Researcher: The target is a DUF2004 domain-containing protein from Clostridiaceae: MLDKNTIIQNLQNEGLDEIDEIEYDDEDVIVLNFFYTFDETELDAARQFANDNAEEEKTEDEWYEECFLPYLTDMAADNIKDIVDEIGEKFDLEGEFILYEMDRDYHDQCECILVLTKKGKDVDIEQILEEIEQ

The starting nanobody is: EVQLVESGGGLVQPGRSLTLSCAASGSTTNLYLMGWYRQAPGKQRELVAAIDGSSTDYADSVKGRFTISRDNAKNSIYLQMNSLRPEDTALYYCARIRVFIRLADYWGQGTQVTVSS

Computed backbone of the complex, before any changes:
């Protein structure tokens, strides 16, 4: 039995923003769209990582695309995975998610699609996305 | 949360130009994919132009005449409308669009553009 309201509230309490449920015609599947918002500490860590790891004659493209943005993406993925694993243990669910590619001008938030299912259900998140887009 | 405010509408003669502006307020909302929509009397709201990062796309009816652009420093997007025609008369809306589901979920109140002699 999937308790959508309680699951969404738990995700909000973990700091995930603008959570919207996407209607999907399978009672064992919950599809959520939300944003991960980076705080200033996380942004500063990404800047420090990029400063330390871009080559001396770095281009703006190398600094952002090879260092700064991948760092933010990995941090969001790690944190979202921890949140999803905790929710999965609490509600006996499995989770799979996709992050939208980060942009250098719009890097304060990362958009995410999360699919939660009963354990043992076989899902294909890319197929679900195609069905939602119509 | 984000609030979108359009401005720059008005009454103009056919063939003239007009620039619409949309200012966004709210520091935590991702504005990567933004669009201009319009709704003419008795018709459904339609997407006119969209901008995702730096890439743009246009409805066929406005290609070559309209240009969407953005100014990240002002947190604003613009619609430059050239060679205006009476059929461009509509209420124009600015919107934020979620990328994964292509659904506009924040809207302004709209600004009226009327093209008439």
């Amino acid at each position: 039995m999937l308790d959508k309201n309680t699951i969404i509230q738990n995700l909000q309490n973990e700091g995930l923003d603008e959570i919207d449920e996407i209607e999907y015609d399978d009672e064992d599947v919950i599809v959520l769209n939300f944003f991960y918002t980076f705080d200033e500490t996380e942004l500063d860590a990404a800047r420090q990582f990029a400063n330390d790891n871009a080559e001396e004659e770095k281009t703006e493209d190398e600094w952002y695309e090879e260092c700064f943005l991948p760092y933010l993406t990995d941090m969001a993925a790690d944190n979202i995975k921890d949140i999803v694993d905790e929710i999965g243990e609490k509600f006996d669910l499995e989770g799979e998610f996709i992050l939208y590619e980060m942009d250098r001008d719009y890097h304060d938030q990362c958009e995410c699609i999360l699919v939660l299912t009963k354990k043992g259900k076989d899902v294909d998140i890319e197929q679900i996305l195609e069905e939602i887009e119509q | 949360e984000v609030q979108l405010v359009e401005s720059g509408g008005g009454l103009v003669q056919p063939g003239r130009s007009l620039t619409l502006s949309c200012a966004a307020s709210g520091s935590t909302t991702n504005l990567y994919l933004m669009g201009w929509y319009r709704q003419a009397p008795g018709k459904q709201r339609e997407l006119v132009a969209a901008i995702d990062g730096s890439s743009t796309d246009y409805a066929d009816s406005v290609k070559g005449r309209f240009t969407i652009s953005r100014d990240n420093a002002k947190n604003s997007i613009y619609l430059q409308m050239n060679s205006l025609r009476p059929e461009d008369t509509a209420l124009y809306y600015c919107a934020r669009i979620r990328v994964f589901i292509r659904l506009a979920d924040y809207w302004g109140q709209g600004t009226q553009v009327t093209v008439s002699s």

Where do they meet?

Modeller: All structures and binding outcomes here are computed predictions, not measurements. Numbering runs sequentially along each chain, without an antibody scheme.

The binder's CDR3 lies against the target's strands, with Val99 and Phe100 making backbone hydrogen bonds to target Glu111. Binder Thr29, Arg96 and Arg98 gather around target Glu18, while CDR1 Tyr32 and framework Arg70 and Asn72 meet target Tyr106 on another loop.

Researcher: Does the R96F variant bind more tightly than the start?

Modeller: No, predicted binding is far weaker. Binder Arg96 forms a salt bridge with target Glu18 and rests against Phe35. Phenylalanine cannot pair with that charge, but the variant has no reliable pose to confirm a cause.

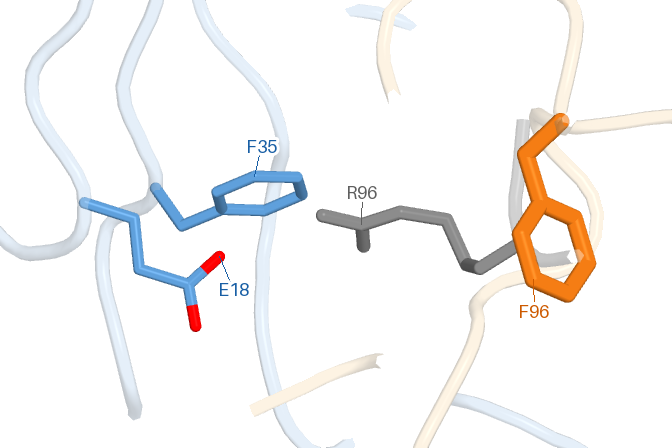
R96F beside target Glu18 and Phe35, with the old side chain gray, the new one orange and target residues blue. The close-ups each come from a single predicted structure, whose polar contacts are dashed; the text follows the consensus of the predictions, so the two can differ.

Researcher: True or false: R96A and the start bind about equally?

Modeller: True, as modelled. Alanine makes no lasting contact and the pose shifts: binder Glu1 and Thr28 gain hydrogen bonds to target Glu18, while binder Asn30 loses target Gln109. The new contacts may offset the losses. The start remains the incumbent, our best so far.

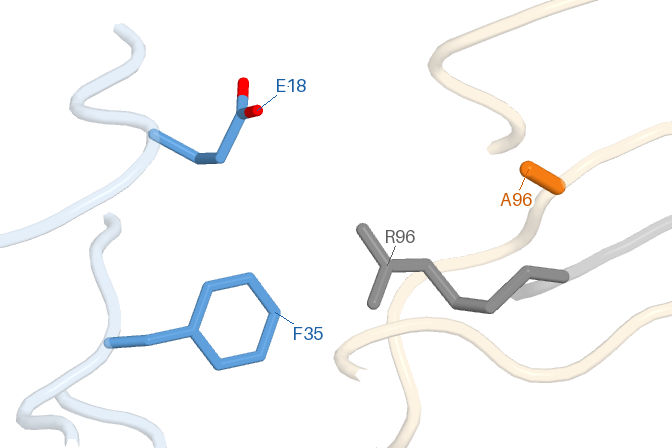
R96A with target Glu18 and Phe35.

Researcher: Would F100Y lose grip on the target?

Modeller: Yes, its predicted grip loosens greatly. Binder Phe100 nestles against target Ile98, Leu99, Tyr100, Glu111, Cys112 and Ile113. An added hydroxyl may be costly to bury in this largely nonpolar patch, though no dependable pose emerges.

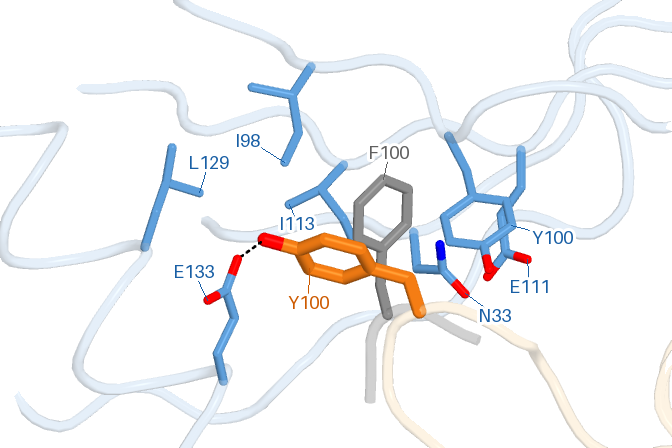
F100Y with target Ile98, Tyr100, Glu111 and Ile113.

Researcher: Does F100V bind more tightly than the incumbent?

Modeller: No, computed binding is far weaker, and the placement is uncertain. Valine branches close to the backbone, which might disturb the hydrogen bond to target Glu111.

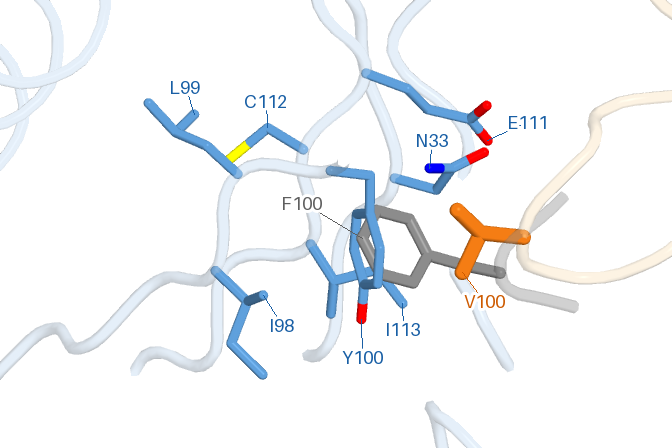
F100V with target Tyr100, Glu111, Cys112 and Ile113.

Researcher: True or false: L31Q+F100I binds about as well as the incumbent?

Modeller: False; it is predicted to bind far worse, with no settled pose. Binder Leu31 only grazes target Tyr106 in the incumbent. Isoleucine branches like valine, making position 100 a suspect, but this trial cannot separate the changes.

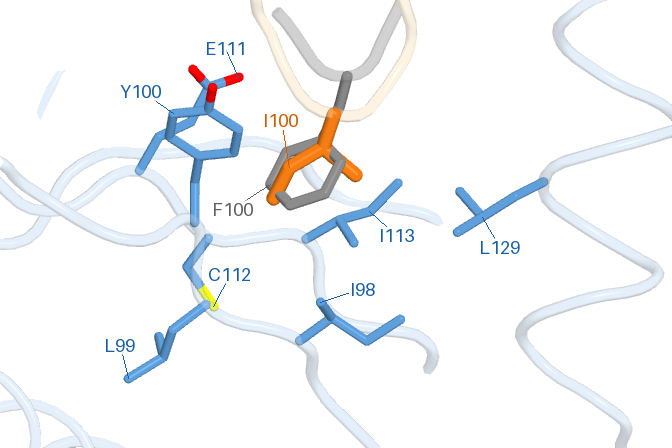
F100I with target Ile98, Tyr100, Glu111 and Ile113.

Researcher: Would S27F loosen the grip?

Modeller: Yes, sharply, in the prediction. Ser27 in CDR1 has no persistent target contact, and the variant cannot be placed reliably, so contacts don't explain the loss.

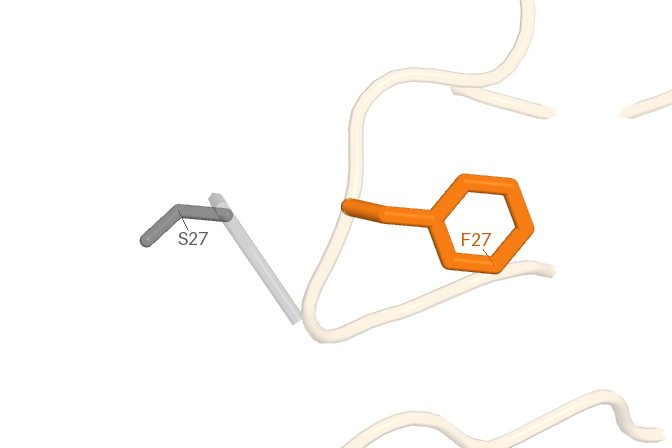
S27F laid onto the incumbent's pose, with no target residue close enough to draw.

Researcher: Does R96N bind more tightly?

Modeller: No, expected binding is far weaker, without a trustworthy pose. Asparagine cannot form the salt bridge to target Glu18, but neither can the tolerated alanine, so lost charge alone is no explanation.

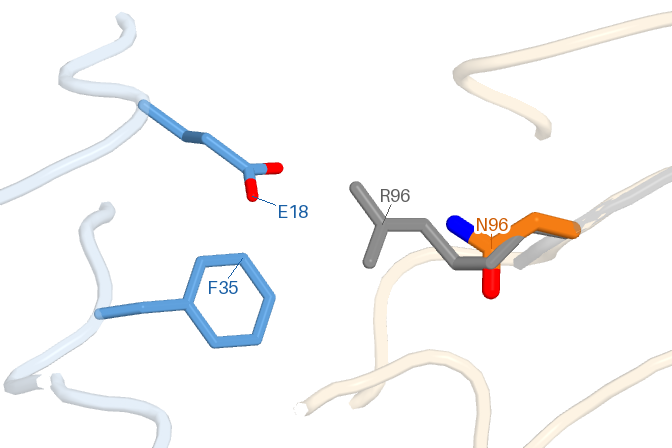
R96N laid onto the incumbent's pose, with target Glu18 and Phe35.

Researcher: Suppose I claim T29L and the incumbent bind about equally.

Modeller: False; modelled binding is far worse. Thr29 in CDR1 hydrogen-bonds to target Glu18. Leucine would put a nonpolar group beside that carboxylate, a plausible penalty, although its pose is unresolved.

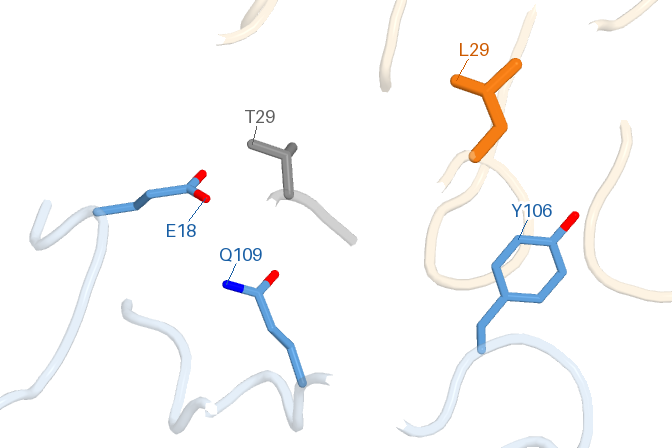
T29L laid onto the incumbent's pose, with target Glu18, Tyr106 and Gln109.

Researcher: Would Y32R lose grip?

Modeller: No, its predicted grip tightens, and it becomes the incumbent. Like the tyrosine, binder Arg32 lies against target Tyr100, Asp103 and Tyr106, but it adds a hydrogen bond to the backbone of Glu101. A long, positive side chain probably suits this acidic loop. Elsewhere, binder Ile101 gains contact with target Asn33 and Ile113, while binder Asn30 loses some with target Gln109.

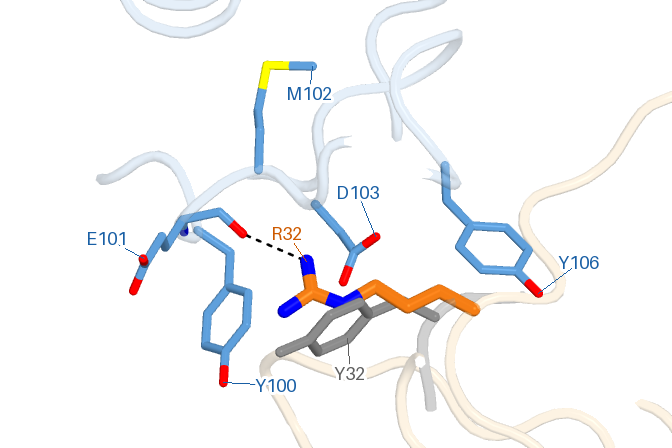
Y32R with target Tyr100, Glu101, Asp103 and Tyr106.

Researcher: Does adding R98F make this incumbent bind more tightly?

Modeller: No, computed binding is far weaker, with no clear pose. Binder Arg98 hydrogen-bonds to the target backbone at Glu18 and Asn33, and to the Asn33 side chain. A phenyl ring offers no such donors, which likely matters.

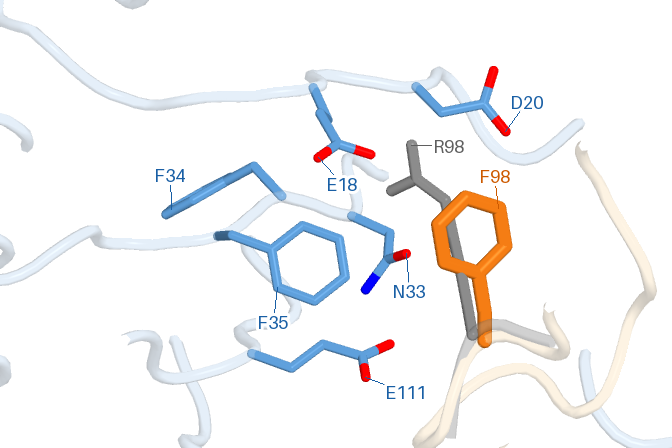
R98F laid onto the incumbent's pose, with target Glu18, Asn33 and Phe35.

Researcher: True or false: V99L leaves binding about the same?

Modeller: False; it is predicted to bind better and is carried forward. Binder Leu99 keeps valine's contact with target Tyr100 and backbone bond to Glu111, and now also presses against Glu111. Its longer reach may improve the fit. Binder Arg102 gains a hydrogen bond to target Tyr100, though binder Ile101 gives up its recent gains.

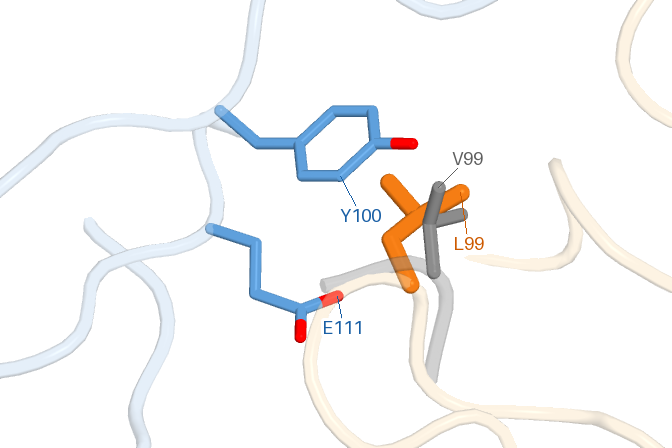
V99L with target Tyr100 and Glu111.

Researcher: Would R96W+F100Y lose grip?

Modeller: Yes, the modelled grip loosens greatly, leaving no convincing pose. Tryptophan cannot keep the salt bridge to target Glu18, but F100Y already fares badly alone, so tryptophan's share is unknown.

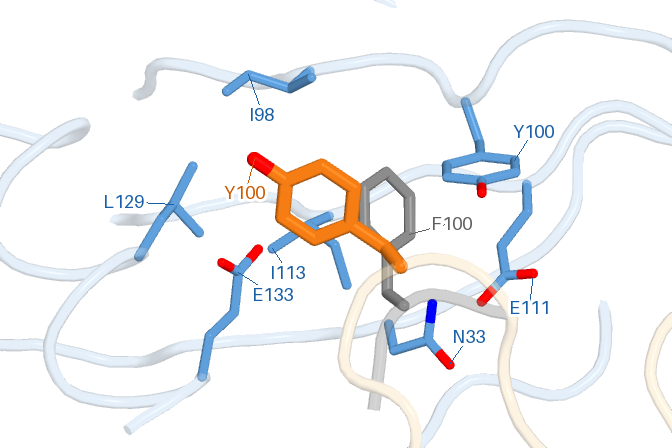
F100Y with target Asn33, Tyr100, Glu111 and Ile113.

Researcher: Does F100A+L103R bind more tightly than the incumbent?

Modeller: Yes, predicted binding is tighter, and both changes stay. Binder Ala100 keeps the backbone bond to target Glu111 and touches Asn33, Tyr100 and Ile113, giving up Ile98, Leu99 and Cys112. In CDR3, Arg103 forms a salt bridge with target Asp20, where leucine had no stable contact. Binder Arg32 and Arg102 lose their contacts with target Tyr100. The new charge pair may outweigh the losses, but neither change is tested alone.

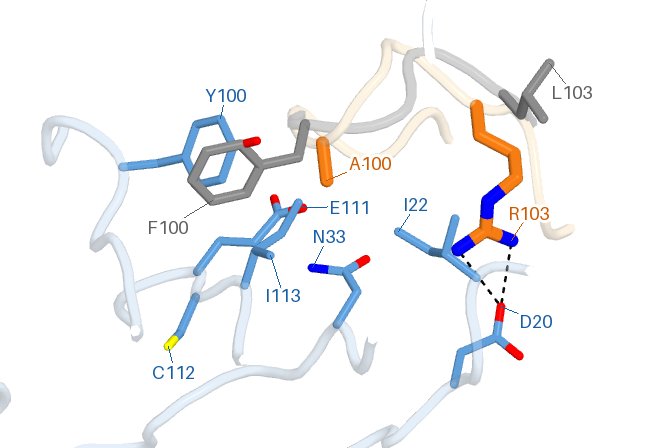
F100A+L103R with target Asp20, Asn33, Tyr100, Glu111 and Ile113.

Researcher: True or false: I101F and the incumbent bind about equally?

Modeller: False; computed binding improves, making it the incumbent. Binder Ile101 touches target Ile22, Ile132 and Glu133. Phenylalanine keeps these and reaches Ile113 and Leu129, apparently filling a hydrophobic space between strand and helix. Binder Asn30 also gains a hydrogen bond to target Gln109.

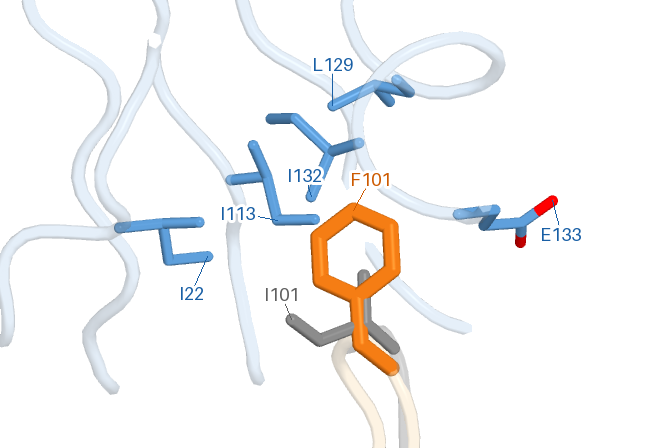
I101F with target Ile22, Ile113, Leu129, Ile132 and Glu133.

Researcher: Would G53Q+R96F lose grip?

Modeller: Yes, its expected grip is far looser. Gln53 in CDR2 only brushes the target loop around Asp103 and Tyr106, as glycine does. Binder Phe96 still meets target Phe35 but loses the Glu18 salt bridge. Binder Tyr106 gains a hydrogen bond to that glutamate, while binder Asn30 loses target Phe35 and Gln109. R96F is the likelier cause, given its result alone.

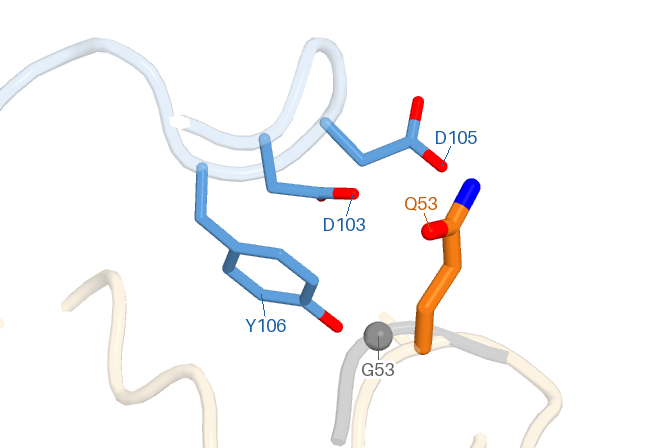
G53Q with target Asp103, Asp105 and Tyr106.

Researcher: Which design is best overall?

Modeller: Y32R+V99L+F100A+I101F+L103R has a confidently modelled interface and is predicted to bind far better than the start: EVQLVESGGGLVQPGRSLTLSCAASGSTTNLRLMGWYRQAPGKQRELVAAIDGSSTDYADSVKGRFTISRDNAKNSIYLQMNSLRPEDTALYYCARIRLAFRRADYWGQGTQVTVSS

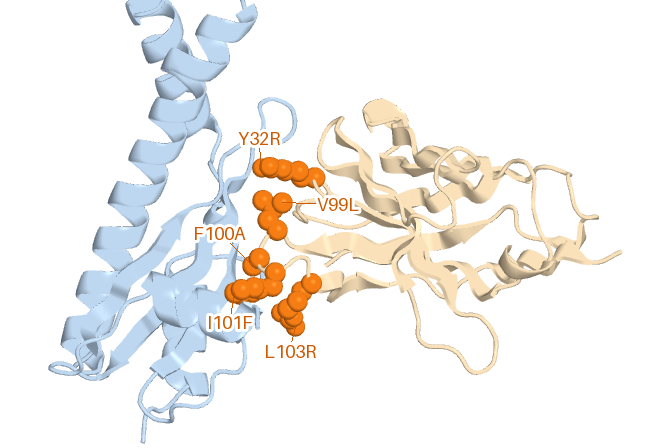
The final complex, with the target pale blue, the binder pale orange and side chains differing from the start as orange spheres.

Researcher: What does this target want from a binder?

Modeller: The predictions favor a CDR3 backbone bonded to target Glu111, with leucine at binder position 99 and phenylalanine at 101 reaching the hydrophobic patch by the helix. Around these, they favor arginine at 32 for the acidic loop, and arginine at 103 facing target Asp20, paired with alanine at 100. Framework Arg70 and Asn72 still hold target Tyr106.

Near target Glu18, they favor keeping the binder's hydrogen-bond donors Thr29, Arg96 and Arg98, although alanine is tolerated at 96. They disfavor leucine at 29, phenylalanine at 27, 96 or 98, asparagine at 96, and tyrosine, valine or possibly isoleucine at 100.